What a binder needs against a DUF2783 domain-containing protein: an antibody Fv, one step at a time

The target, a DUF2783 domain-containing protein from Pseudomonadota (the sequence may be one domain of it): MNNKSLNRAPNIPDPDGFYEELINAQRDLSDEQADIFVSKLALILANHVGERAVLREALGLARNNTLSMNE
The starting binder, an antibody Fv made of VH and VL: VH: EVQLVESGGGLVKPGGSLRLSCAASGFTFSSVSMNWVRQAPGKGLEWVGRILPKIYGYPTDYAAPVKGRFTISRDDSKNTLYLQMNSLKSEDTAVYYCTTKVFDFKRRTLSEYWGQGTLVTVSS VL: QSVLTQPPSVSGAPGQRVTISCTGSSSNIGGGYYVYWYQQLPGTAPKLIIYGNDRRASGVPDRFSASKSGPSASLAITGLQAEDEADYYCQSYDDSESPGYVFGTGTKVTVL

Co-folded model of the target and the binder:
Amino acid sequence: MNNKSLNRAPNIPDPDGFYEELINAQRDLSDEQADIFVSKLALILANHVGERAVLREALGLARNNTLSMNE
Amino acid sequence: EVQLVESGGGLVKPGGSLRLSCAASGFTFSSVSMNWVRQAPGKGLEWVGRILPKIYGYPTDYAAPVKGRFTISRDDSKNTLYLQMNSLKSEDTAVYYCTTKVFDFKRRTLSEYWGQGTLVTVSS
Amino acid sequence: QSVLTQPPSVSGAPGQRVTISCTGSSSNIGGGYYVYWYQQLPGTAPKLIIYGNDRRASGVPDRFSASKSGPSASLAITGLQAEDEADYYCQSYDDSESPGYVFGTGTKVTVL
Repeated sequence: MNNKSLNRAPNIPDPDGFYEELINAQRDLSDEQADIFVSKLALILANHVGERAVLREALGLARNNTLSMNE
Repeated sequence: EVQLVESGGGLVKPGGSLRLSCAASGFTFSSVSMNWVRQAPGKGLEWVGRILPKIYGYPTDYAAPVKGRFTISRDDSKNTLYLQMNSLKSEDTAVYYCTTKVFDFKRRTLSEYWGQGTLVTVSS
Repeated sequence: QSVLTQPPSVSGAPGQRVTISCTGSSSNIGGGYYVYWYQQLPGTAPKLIIYGNDRRASGVPDRFSASKSGPSASLAITGLQAEDEADYYCQSYDDSESPGYVFGTGTKVTVL
């Protein structure tokens, strides 16, 4: 195992404030444009993280969480 | 539709304890932060504390005057927020509100909901 | 302890414009955190009227507007009406030693 893993503890001060910034950044976008925006944002943030093992862990977490919502 | 209903307020002596509840309905309780805000009679609003949702592991933050005396918890299975108040002082006398921000990420909007409040009186 | 400073009161005649200032610091509004504005009618719970510095909540008339500059924010009410007579509070996140939300001191709007 390496010593790089996904940080799962709270790491964003004022997470509700960030959620608000996220929705405001999509102000006046169509639904199609907003979907593209979220995809582009994910790739920009993934590039900043830059560690493939962390990114794989994040993909797995996001997928499992999404599948649990649809059950 | 959306409802927040506080309960458990009343008269308590200094040094005493009281537990407030906030019953929630009409939204996905487990995905939102929950807040307590208080207002002393004739005074302004004061944020008391908050608890983050399950995805973050329920961390809490408190305003300085209540830190160490108040504990916020939640039971997502009962859609209920709690405020345990210990070592109560006369300056804790206030109407206590629960409140939450509900984000609609599909519509990209914010709604905010408040209960009607419950009165806590700390007096000899 | 950080606090957001508002004037204790402002007044205006029907149809006029009033503004309410909200002054914070580098640990809250000046640190880039959003400003929220609340209206509290007598005997009622507060109601969110502005979020995201300048975005009106649902159902809020367009005569309410807000802006932010540096550590300060401003709420403006144009076309002042009798029903606007209320207490108004700003709010922001504060990331200082006791992180959390802080409210402004409150402003009573009186319609003459």

Where does the binder sit? Residues are numbered sequentially along each chain, not by an antibody scheme. The modelled site on the target runs from the loop around Pro10, Pro13 and Asp14 into the helix that carries Tyr19, Glu20 and Ile23, then on to Arg27, Leu29, Asp31 and Ala34. It mixes greasy patches with charges of both signs. VH covers the greasy helix face with Phe103 and Phe105, while its Arg108 forms a salt bridge with the target's Asp31. VL brings a cluster of tyrosines to Asp14 and Glu20, and its Asp54 and Arg55 lie near the target's Arg27.

How are the effects judged? Each one rests on how a structure prediction model scores the interface; structures and outcomes alike are computed, not measured. Every step starts from the incumbent, the best design so far, and its mutations are carried forward only if the new design ranks better.

What happens with VL Tyr93Phe, a mutation in CDR-L3 that removes only a hydroxyl?
Result: The calculation neither favors nor disfavors it, and the incumbent stays. Tyr93 lies against the target's Pro13 and Asp14; Phe93 keeps only Asp14. Elsewhere, VH Arg50 gains a hydrogen bond to the backbone of Pro13, while VL Tyr101 stops packing on Asp14. The old hydroxyl makes no predicted hydrogen bond to the target, which may be why losing it costs little.

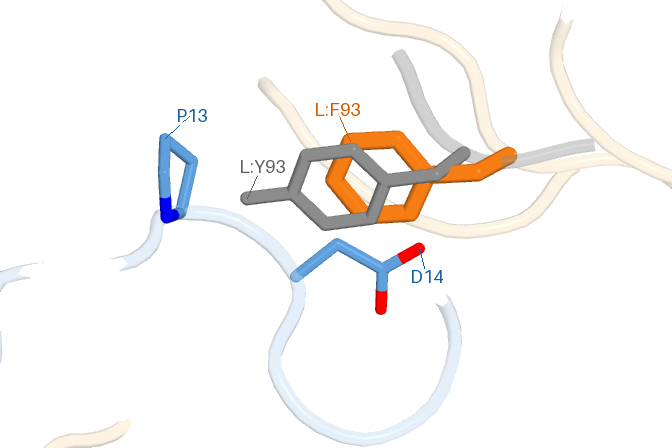
VL Tyr93Phe, with the old side chain in gray, the new one in orange and the target's Pro13 and Asp14 in blue. Dashes in these pictures mark polar contacts in a single prediction; the description keeps to bonds found in a majority of the models.

What do VH Lys101Leu + Phe103Tyr do together in CDR-H3?
Result: The pair is disfavored by the calculation, so the incumbent stays. Lys101 only grazes the target's Asp16, but Phe103 nestles against Asp16, Tyr19, Glu20 and Ile23. After the change, neither new side chain is placed with confidence. A hydroxyl added at a greasy contact may be unwelcome, as may the loss of a positive charge near Asp16; the step cannot separate the two.

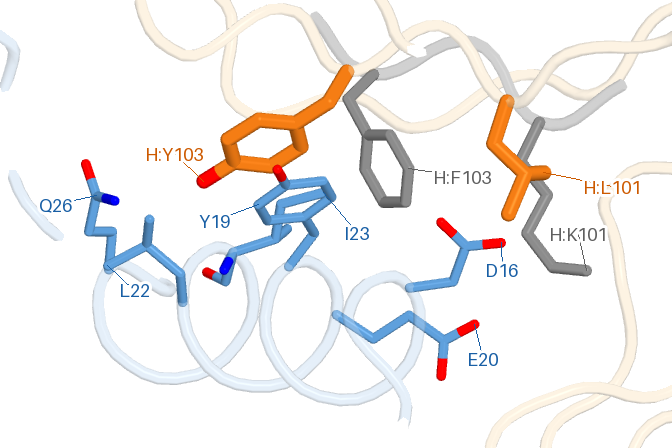
VH Phe103Tyr and Lys101Leu near the target's Asp16, Tyr19, Glu20, Leu22, Ile23 and Gln26.

Does VL Tyr51Phe, at a framework position, change the picture?
Result: Hardly; the calculation ranks it level with the incumbent, which stays. Both Tyr51 and Phe51 rest against the target's Glu20, so the ring's contact survives. VL Arg55 picks up a hydrogen bond to Asn24 and VH Leu110 now touches Glu20, while VH Phe103 loses Ile23. Here too the missing hydroxyl had no predicted hydrogen bond to the target, which fits the flat outcome.

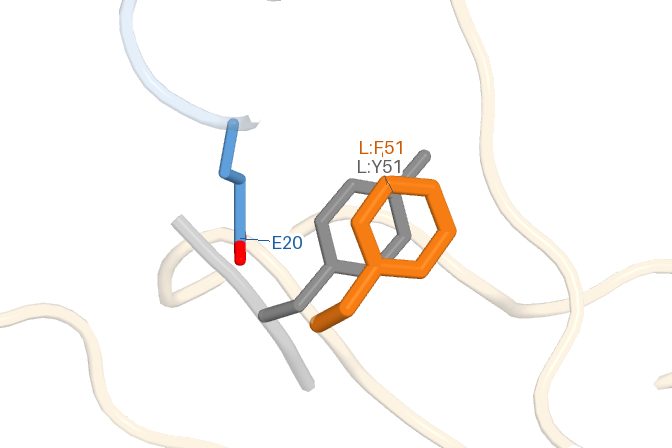
VL Tyr51Phe beside the target's Glu20.

Can VH Pro59Gly, in CDR-H2, do without the proline ring?
Result: By the calculation it is neither favored nor disfavored, and the incumbent keeps its place. Pro59 packs against the target's Pro10, whereas Gly59, having no side chain, scarcely reaches it. Two contacts farther away also disappear: VH Arg108 with Ala34, and the salt bridge between VL Asp54 and Arg27. The contact with Pro10 is probably a minor one.

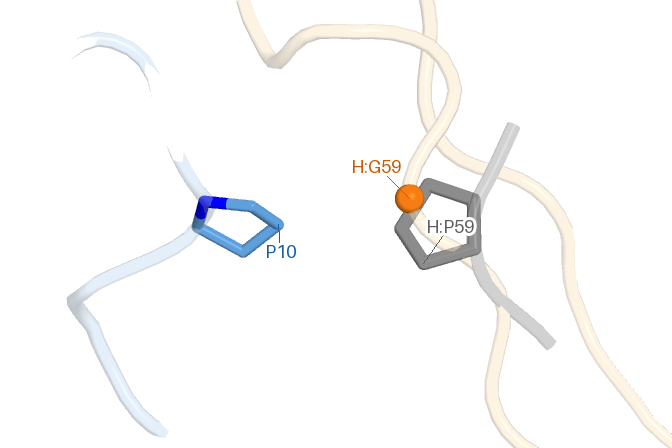
VH Pro59Gly beside the target's Pro10.

How does VH Leu110Pro fare in CDR-H3?
Result: It comes out about even, neither favored nor disfavored by the calculation, and is not carried forward. Leu110 makes only slight contact with the target's Glu20 and Ile23, and Pro110 makes none that lasts. VH Arg108 gains a hydrogen bond to the backbone of Gln26 but leaves Ala34; VL Tyr33 reaches Pro13, and VL Asp54 loses its salt bridge with Arg27. A side chain that contributes little leaves little to lose.

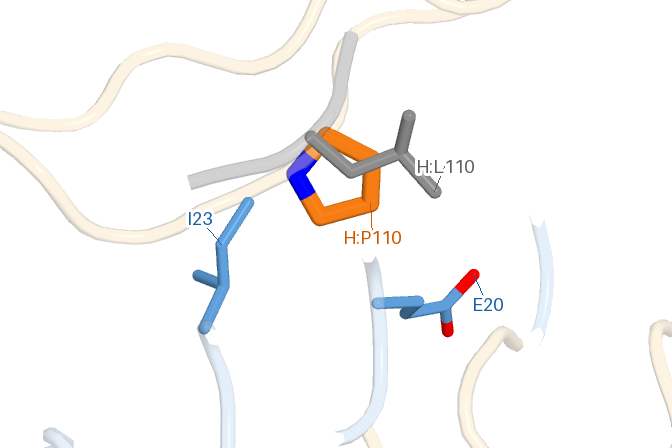
VH Leu110Pro near the target's Glu20 and Ile23.

What if the negative charge in CDR-L2 goes, through VL Asp54Ser?
Result: The calculation shows no clear preference, so the incumbent remains. Asp54 forms a salt bridge with the target's Arg27; Ser54 is uncharged and holds no steady contact. VH Tyr56 also leaves Pro15, and VH Arg108 leaves Ala34. The salt bridge looks sound on paper, yet its loss goes unpunished, so it probably adds little to the predicted interface.

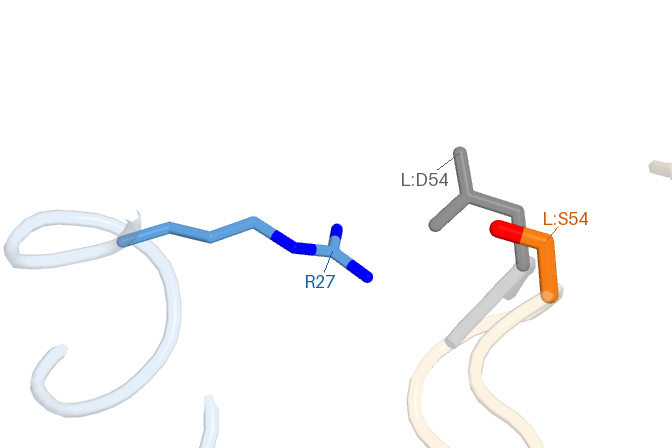
VL Asp54Ser near the target's Arg27.

What does VL Arg55Tyr, next door in CDR-L2, bring?
Result: This mutation is favored by the calculation and becomes part of the new incumbent. Arg55 sits close to the target's Arg27, positive beside positive. Tyr55 instead lies against Asn24 and Arg27. VH Arg108 gains a hydrogen bond to the backbone of Gln26 but no longer packs on Ile23, VH Leu110 now touches Glu20, and VL Asp54 loses its salt bridge. Removing the like charge while adding an aromatic contact is a likely reason.

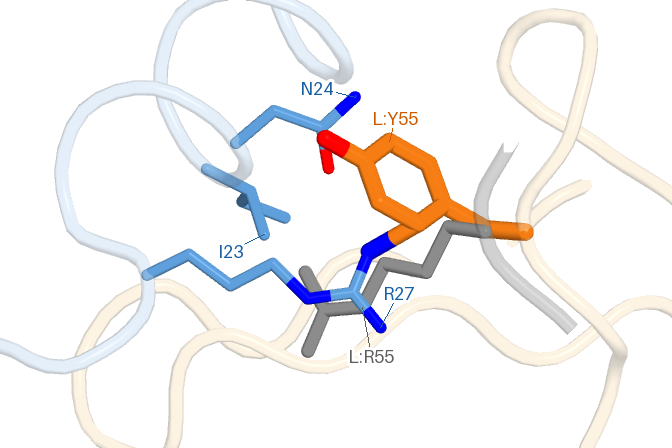
VL Arg55Tyr near the target's Ile23, Asn24 and Arg27.

With Tyr55 in place, how does VL Asp54Ile rank?
Result: It is favored by the calculation, and the incumbent now carries VL Asp54Ile + Arg55Tyr. In this background neither Asp54 nor Ile54 has a steady contact with the target. The only listed change is a loss: the hydrogen bond from VH Arg108 to the backbone of Gln26. The contacts therefore do not explain the gain.

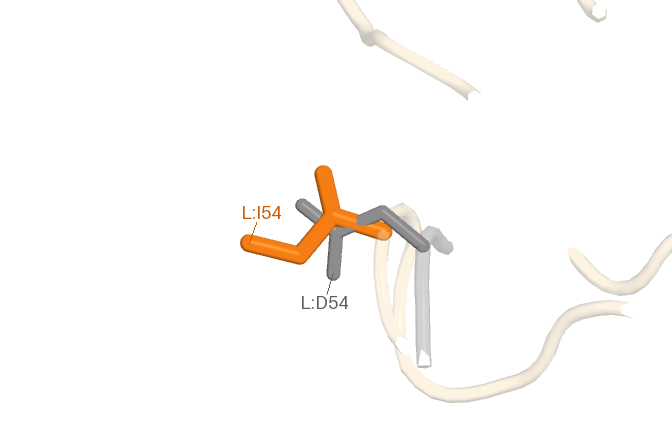
VL Asp54Ile, with no target residue close enough to be drawn.

Would a larger aromatic ring serve in CDR-H3, as in VH Phe103Trp?
Result: No; it is strongly disfavored by the calculation, and the incumbent stands. Phe103 touches the target's Asp16, Tyr19, Glu20 and Ile23, but Trp103 keeps only Ile23. The hydrogen bond between VH Tyr56 and Tyr19 goes as well, as does the contact of VH Arg108 with Ala34. The bulkier ring system probably does not fit where Phe does.

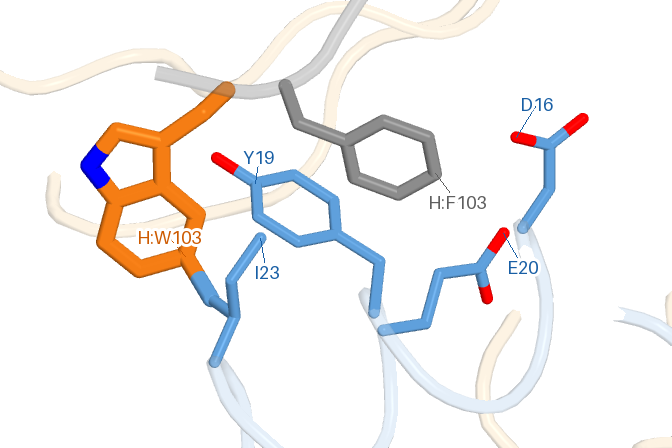
VH Phe103Trp near the target's Asp16, Tyr19, Glu20 and Ile23.

Is the hydroxyl dispensable in CDR-L1, as VL Tyr36Phe would test?
Result: The calculation strongly disfavors the mutation, and the incumbent is kept. Tyr36 both packs on the target's Glu20 and hydrogen-bonds to it. Phe36 cannot make that bond, and the model gives it no settled position. Losing a polar partner for a charged residue is the probable cause.

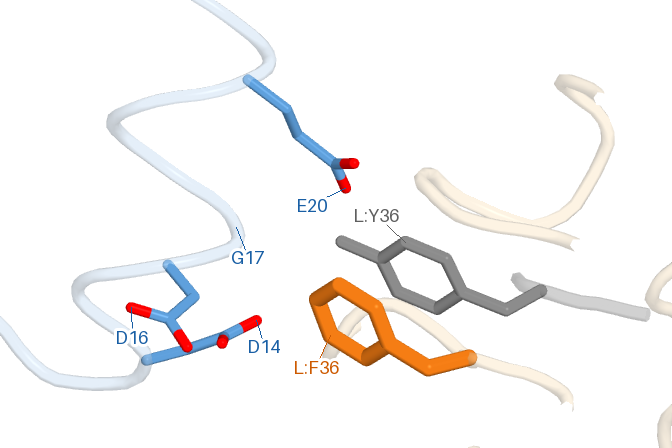
VL Tyr36Phe near the target's Asp14, Asp16, Gly17 and Glu20.

What follows from VL Tyr33His + Tyr93Asn, one mutation in CDR-L1 and one in CDR-L3?
Result: Together they are disfavored by the calculation, so the incumbent stays. Tyr33 and Tyr93 both lie against the target's Asp14. His33 has no lasting contact, while Asn93 gains a hydrogen bond to Asp14. VH Tyr56 now meets Pro15, but VH Leu52 and Pro59 lose Pro10, and VL Tyr101 no longer packs on Asp14. The new hydrogen bond evidently does not make up for the lost aromatic packing, though the blame cannot be divided between the two mutations.

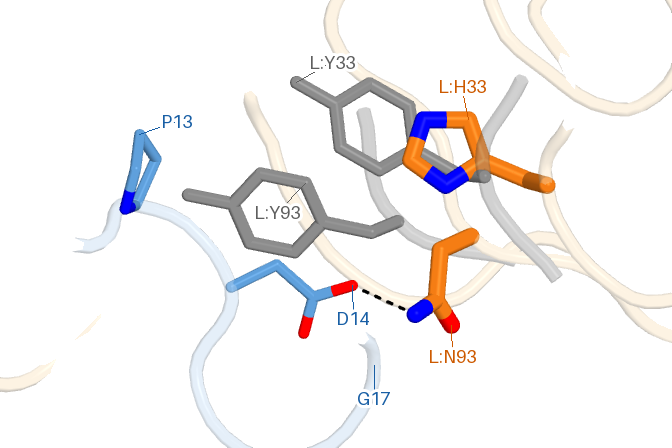
VL Tyr93Asn and Tyr33His near the target's Pro13, Asp14 and Gly17.

And VL Tyr33Gly alone, which strips that CDR-L1 side chain away?
Result: It too is disfavored by the calculation, and the incumbent holds. Tyr33 packs on the target's Asp14; Gly33 has nothing to offer in its place. VL Tyr93 gains a hydrogen bond to the backbone of Pro13, but VL Tyr34 loses its bond to Asn24. The missing ring is the simplest explanation, and here Tyr33 is the only residue changed.

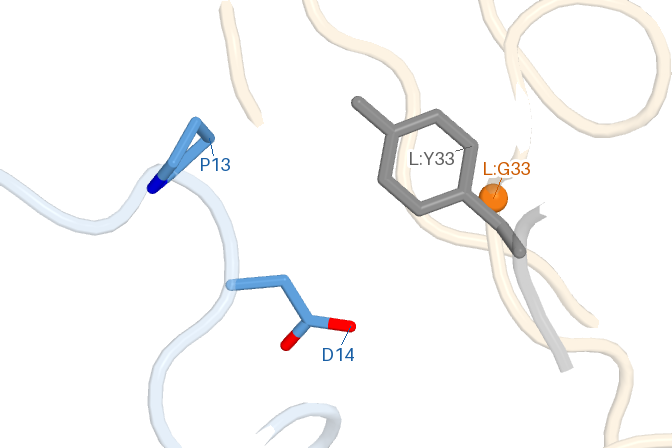
VL Tyr33Gly near the target's Pro13 and Asp14.

Can VH do without two of its arginines, through Arg50Ile in CDR-H2 + Arg108Phe in CDR-H3?
Result: The pair is strongly disfavored by the calculation and is not carried forward. Arg50 just brushes the target's Pro15 in the incumbent. Arg108 does far more: it packs on Gln26 and Ala34, hydrogen-bonds to the backbone of Leu29 and forms a salt bridge with Asp31. Neither Ile50 nor Phe108 is confidently placed. An uncharged ring cannot replace the salt bridge, which probably matters, although the two mutations are not separated.

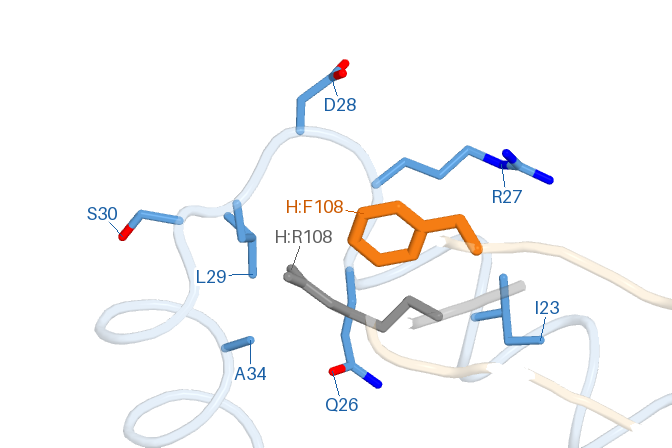
VH Arg108Phe near the target's Ile23, Gln26, Arg27, Asp28, Leu29, Ser30 and Ala34.

Is it enough to keep the positive charge, as in VH Arg108Lys + VL Tyr51Phe?
Result: Apparently not, since the combination is disfavored by the calculation; the incumbent stays. Lys108 still packs on the target's Gln26 but loses Ala34, the hydrogen bond to the backbone of Leu29 and the salt bridge with Asp31. Phe51 still rests on Glu20 but gives up the hydrogen bond that Tyr51 makes to Arg27 in this incumbent. Tyr51Phe alone made no clear difference earlier, in another background, which points towards Lys108 without proving it.

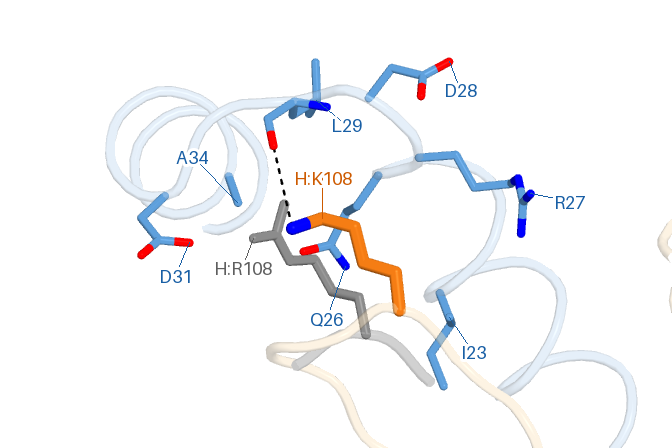
VH Arg108Lys near the target's Ile23, Gln26, Arg27, Asp28, Leu29, Asp31 and Ala34.

Could a plain greasy side chain replace the tyrosine in CDR-H2, as in VH Tyr56Leu?
Result: The calculation disfavors this mutation, and the incumbent remains. Tyr56 packs on the target's Pro10 and Tyr19 and hydrogen-bonds to Tyr19. Leu56 shifts to Pro15 and cannot form that bond, while VH Leu52 loses Pro10. Loss of the hydroxyl and the ring is the likely reason.

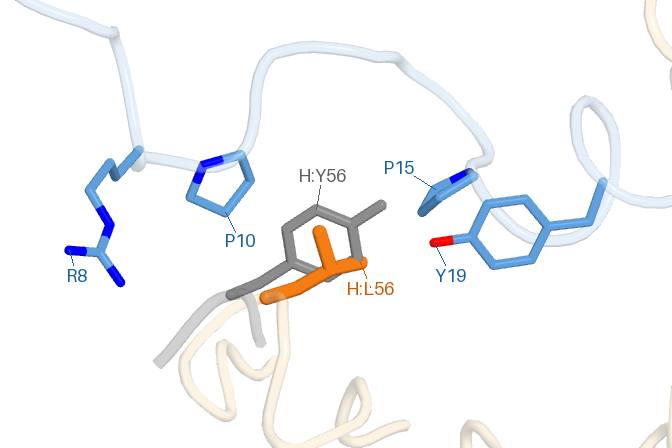
VH Tyr56Leu near the target's Arg8, Pro10, Pro15 and Tyr19.

What does a small, polar residue do at the CDR-H3 tip, as in VH Phe103Thr?
Result: It is disfavored by the calculation, so the incumbent is retained. Phe103 spans the target's Asp16, Tyr19, Glu20 and Ile23; Thr103 reaches only Tyr19 and Ile23. VH Phe105 finds Val38, but VH Leu52 loses Pro10, VH Tyr56 loses its bond to Tyr19, and the backbone of VL Gly52 loses its bond to Glu20. Thr probably offers too little greasy surface.

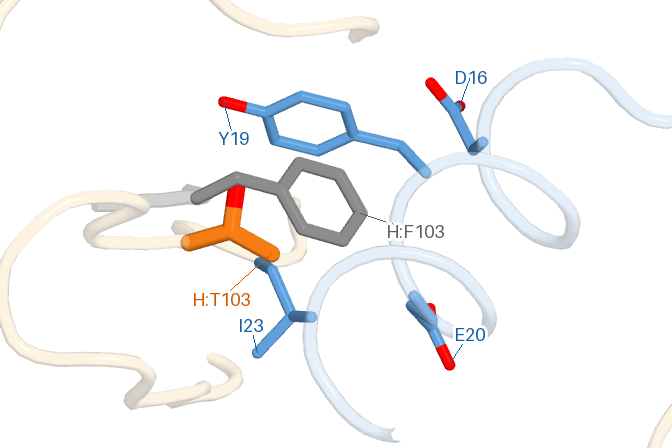
VH Phe103Thr near the target's Asp16, Tyr19, Glu20 and Ile23.

What if CDR-L2 gets its arginine back, through VL Tyr55Arg?
Result: The reversal is disfavored by the calculation, in keeping with the earlier gain from Tyr55, which stays in the incumbent. Arg55 still packs on the target's Asn24 and Arg27 and even adds a hydrogen bond to Asn24, but it again places a positive charge near Arg27. VH Arg108 also loses Ala34. Repulsion between like charges is the likely cost.

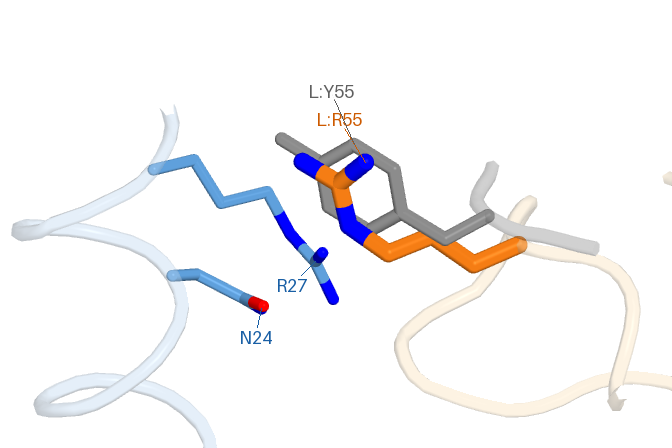
VL Tyr55Arg near the target's Asn24 and Arg27.

How do VH Ile55Tyr in CDR-H2 + Leu110Arg in CDR-H3 perform together?
Result: The pair is strongly favored by the calculation, and both mutations enter the new incumbent. Ile55 barely meets the target's Arg8 and Tyr19, whereas Tyr55 packs on Leu61. Leu110 packs on Glu20; Arg110 does so too and adds a salt bridge. VH Arg108 gains a hydrogen bond to the backbone of Gln26, while VH Ser33 loses its bond to Asp16 and the backbone of VL Gly52 its bond to Glu20. Opposite charges meeting at Glu20 may well help, but the gain belongs to the pair, and neither mutation is tested alone.

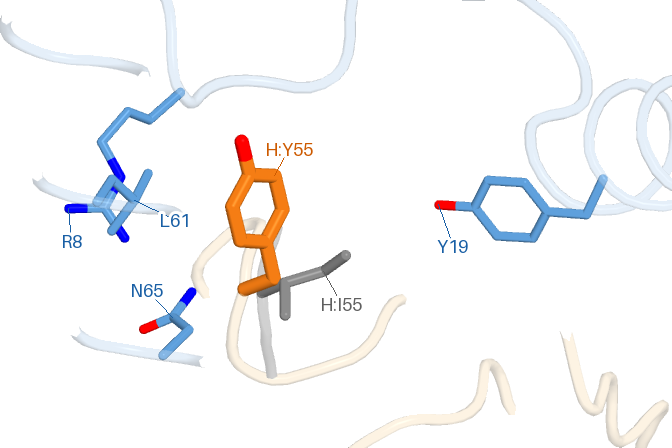
VH Ile55Tyr near the target's Arg8, Tyr19, Leu61 and Asn65.

Which design is best overall? It is the one carrying VH Ile55Tyr + Leu110Arg and VL Asp54Ile + Arg55Tyr. The calculation strongly favors it over the starting design, with moderate confidence in its modelled interface; whether it binds in reality is unknown.
The best design: VH: EVQLVESGGGLVKPGGSLRLSCAASGFTFSSVSMNWVRQAPGKGLEWVGRILPKYYGYPTDYAAPVKGRFTISRDDSKNTLYLQMNSLKSEDTAVYYCTTKVFDFKRRTRSEYWGQGTLVTVSS VL: QSVLTQPPSVSGAPGQRVTISCTGSSSNIGGGYYVYWYQQLPGTAPKLIIYGNIYRASGVPDRFSASKSGPSASLAITGLQAEDEADYYCQSYDDSESPGYVFGTGTKVTVL

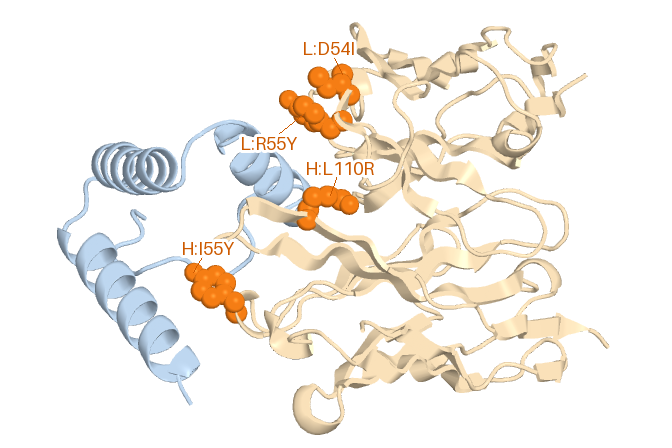
The whole final complex, with the target in pale blue, the binder in pale orange and the side chains that differ from the start as orange spheres.

What, then, does this target want from a binder? On the greasy helix face around Tyr19 and Ile23, the predictions favor Phe at VH 103: Trp and Thr both rank lower, as does Tyr, though that was tested only alongside Lys101Leu. At VH 56 they favor Tyr over Leu, for a position that both packs and hydrogen-bonds. Near Asp31, Arg at VH 108 appears important, but both of its replacements came with a second mutation, so the case is strong rather than settled.

Around Asp14 and Glu20, the predictions favor tyrosines from VL. Tyr36 needs its hydroxyl and Tyr33 its side chain, while Tyr93 tolerates Phe, and Tyr51 did so when changed alone. Glu20 also offers a partner for a positive charge, as Arg at VH 110 suggests, and Leu61 offers a surface for Tyr at VH 55; these two share their credit. Beside Arg27, an aromatic side chain at VL 55 is preferred to another positive charge. A negative charge at VL 54 is not required, and Ile ranks better there for reasons the contacts do not show.

What is best avoided is a like charge near Arg27, a larger or smaller side chain in place of Phe103, and the loss of hydroxyls that bond to the target at VL Tyr36. Contacts at the edge, such as that of VH Pro59 with Pro10, seem to matter less.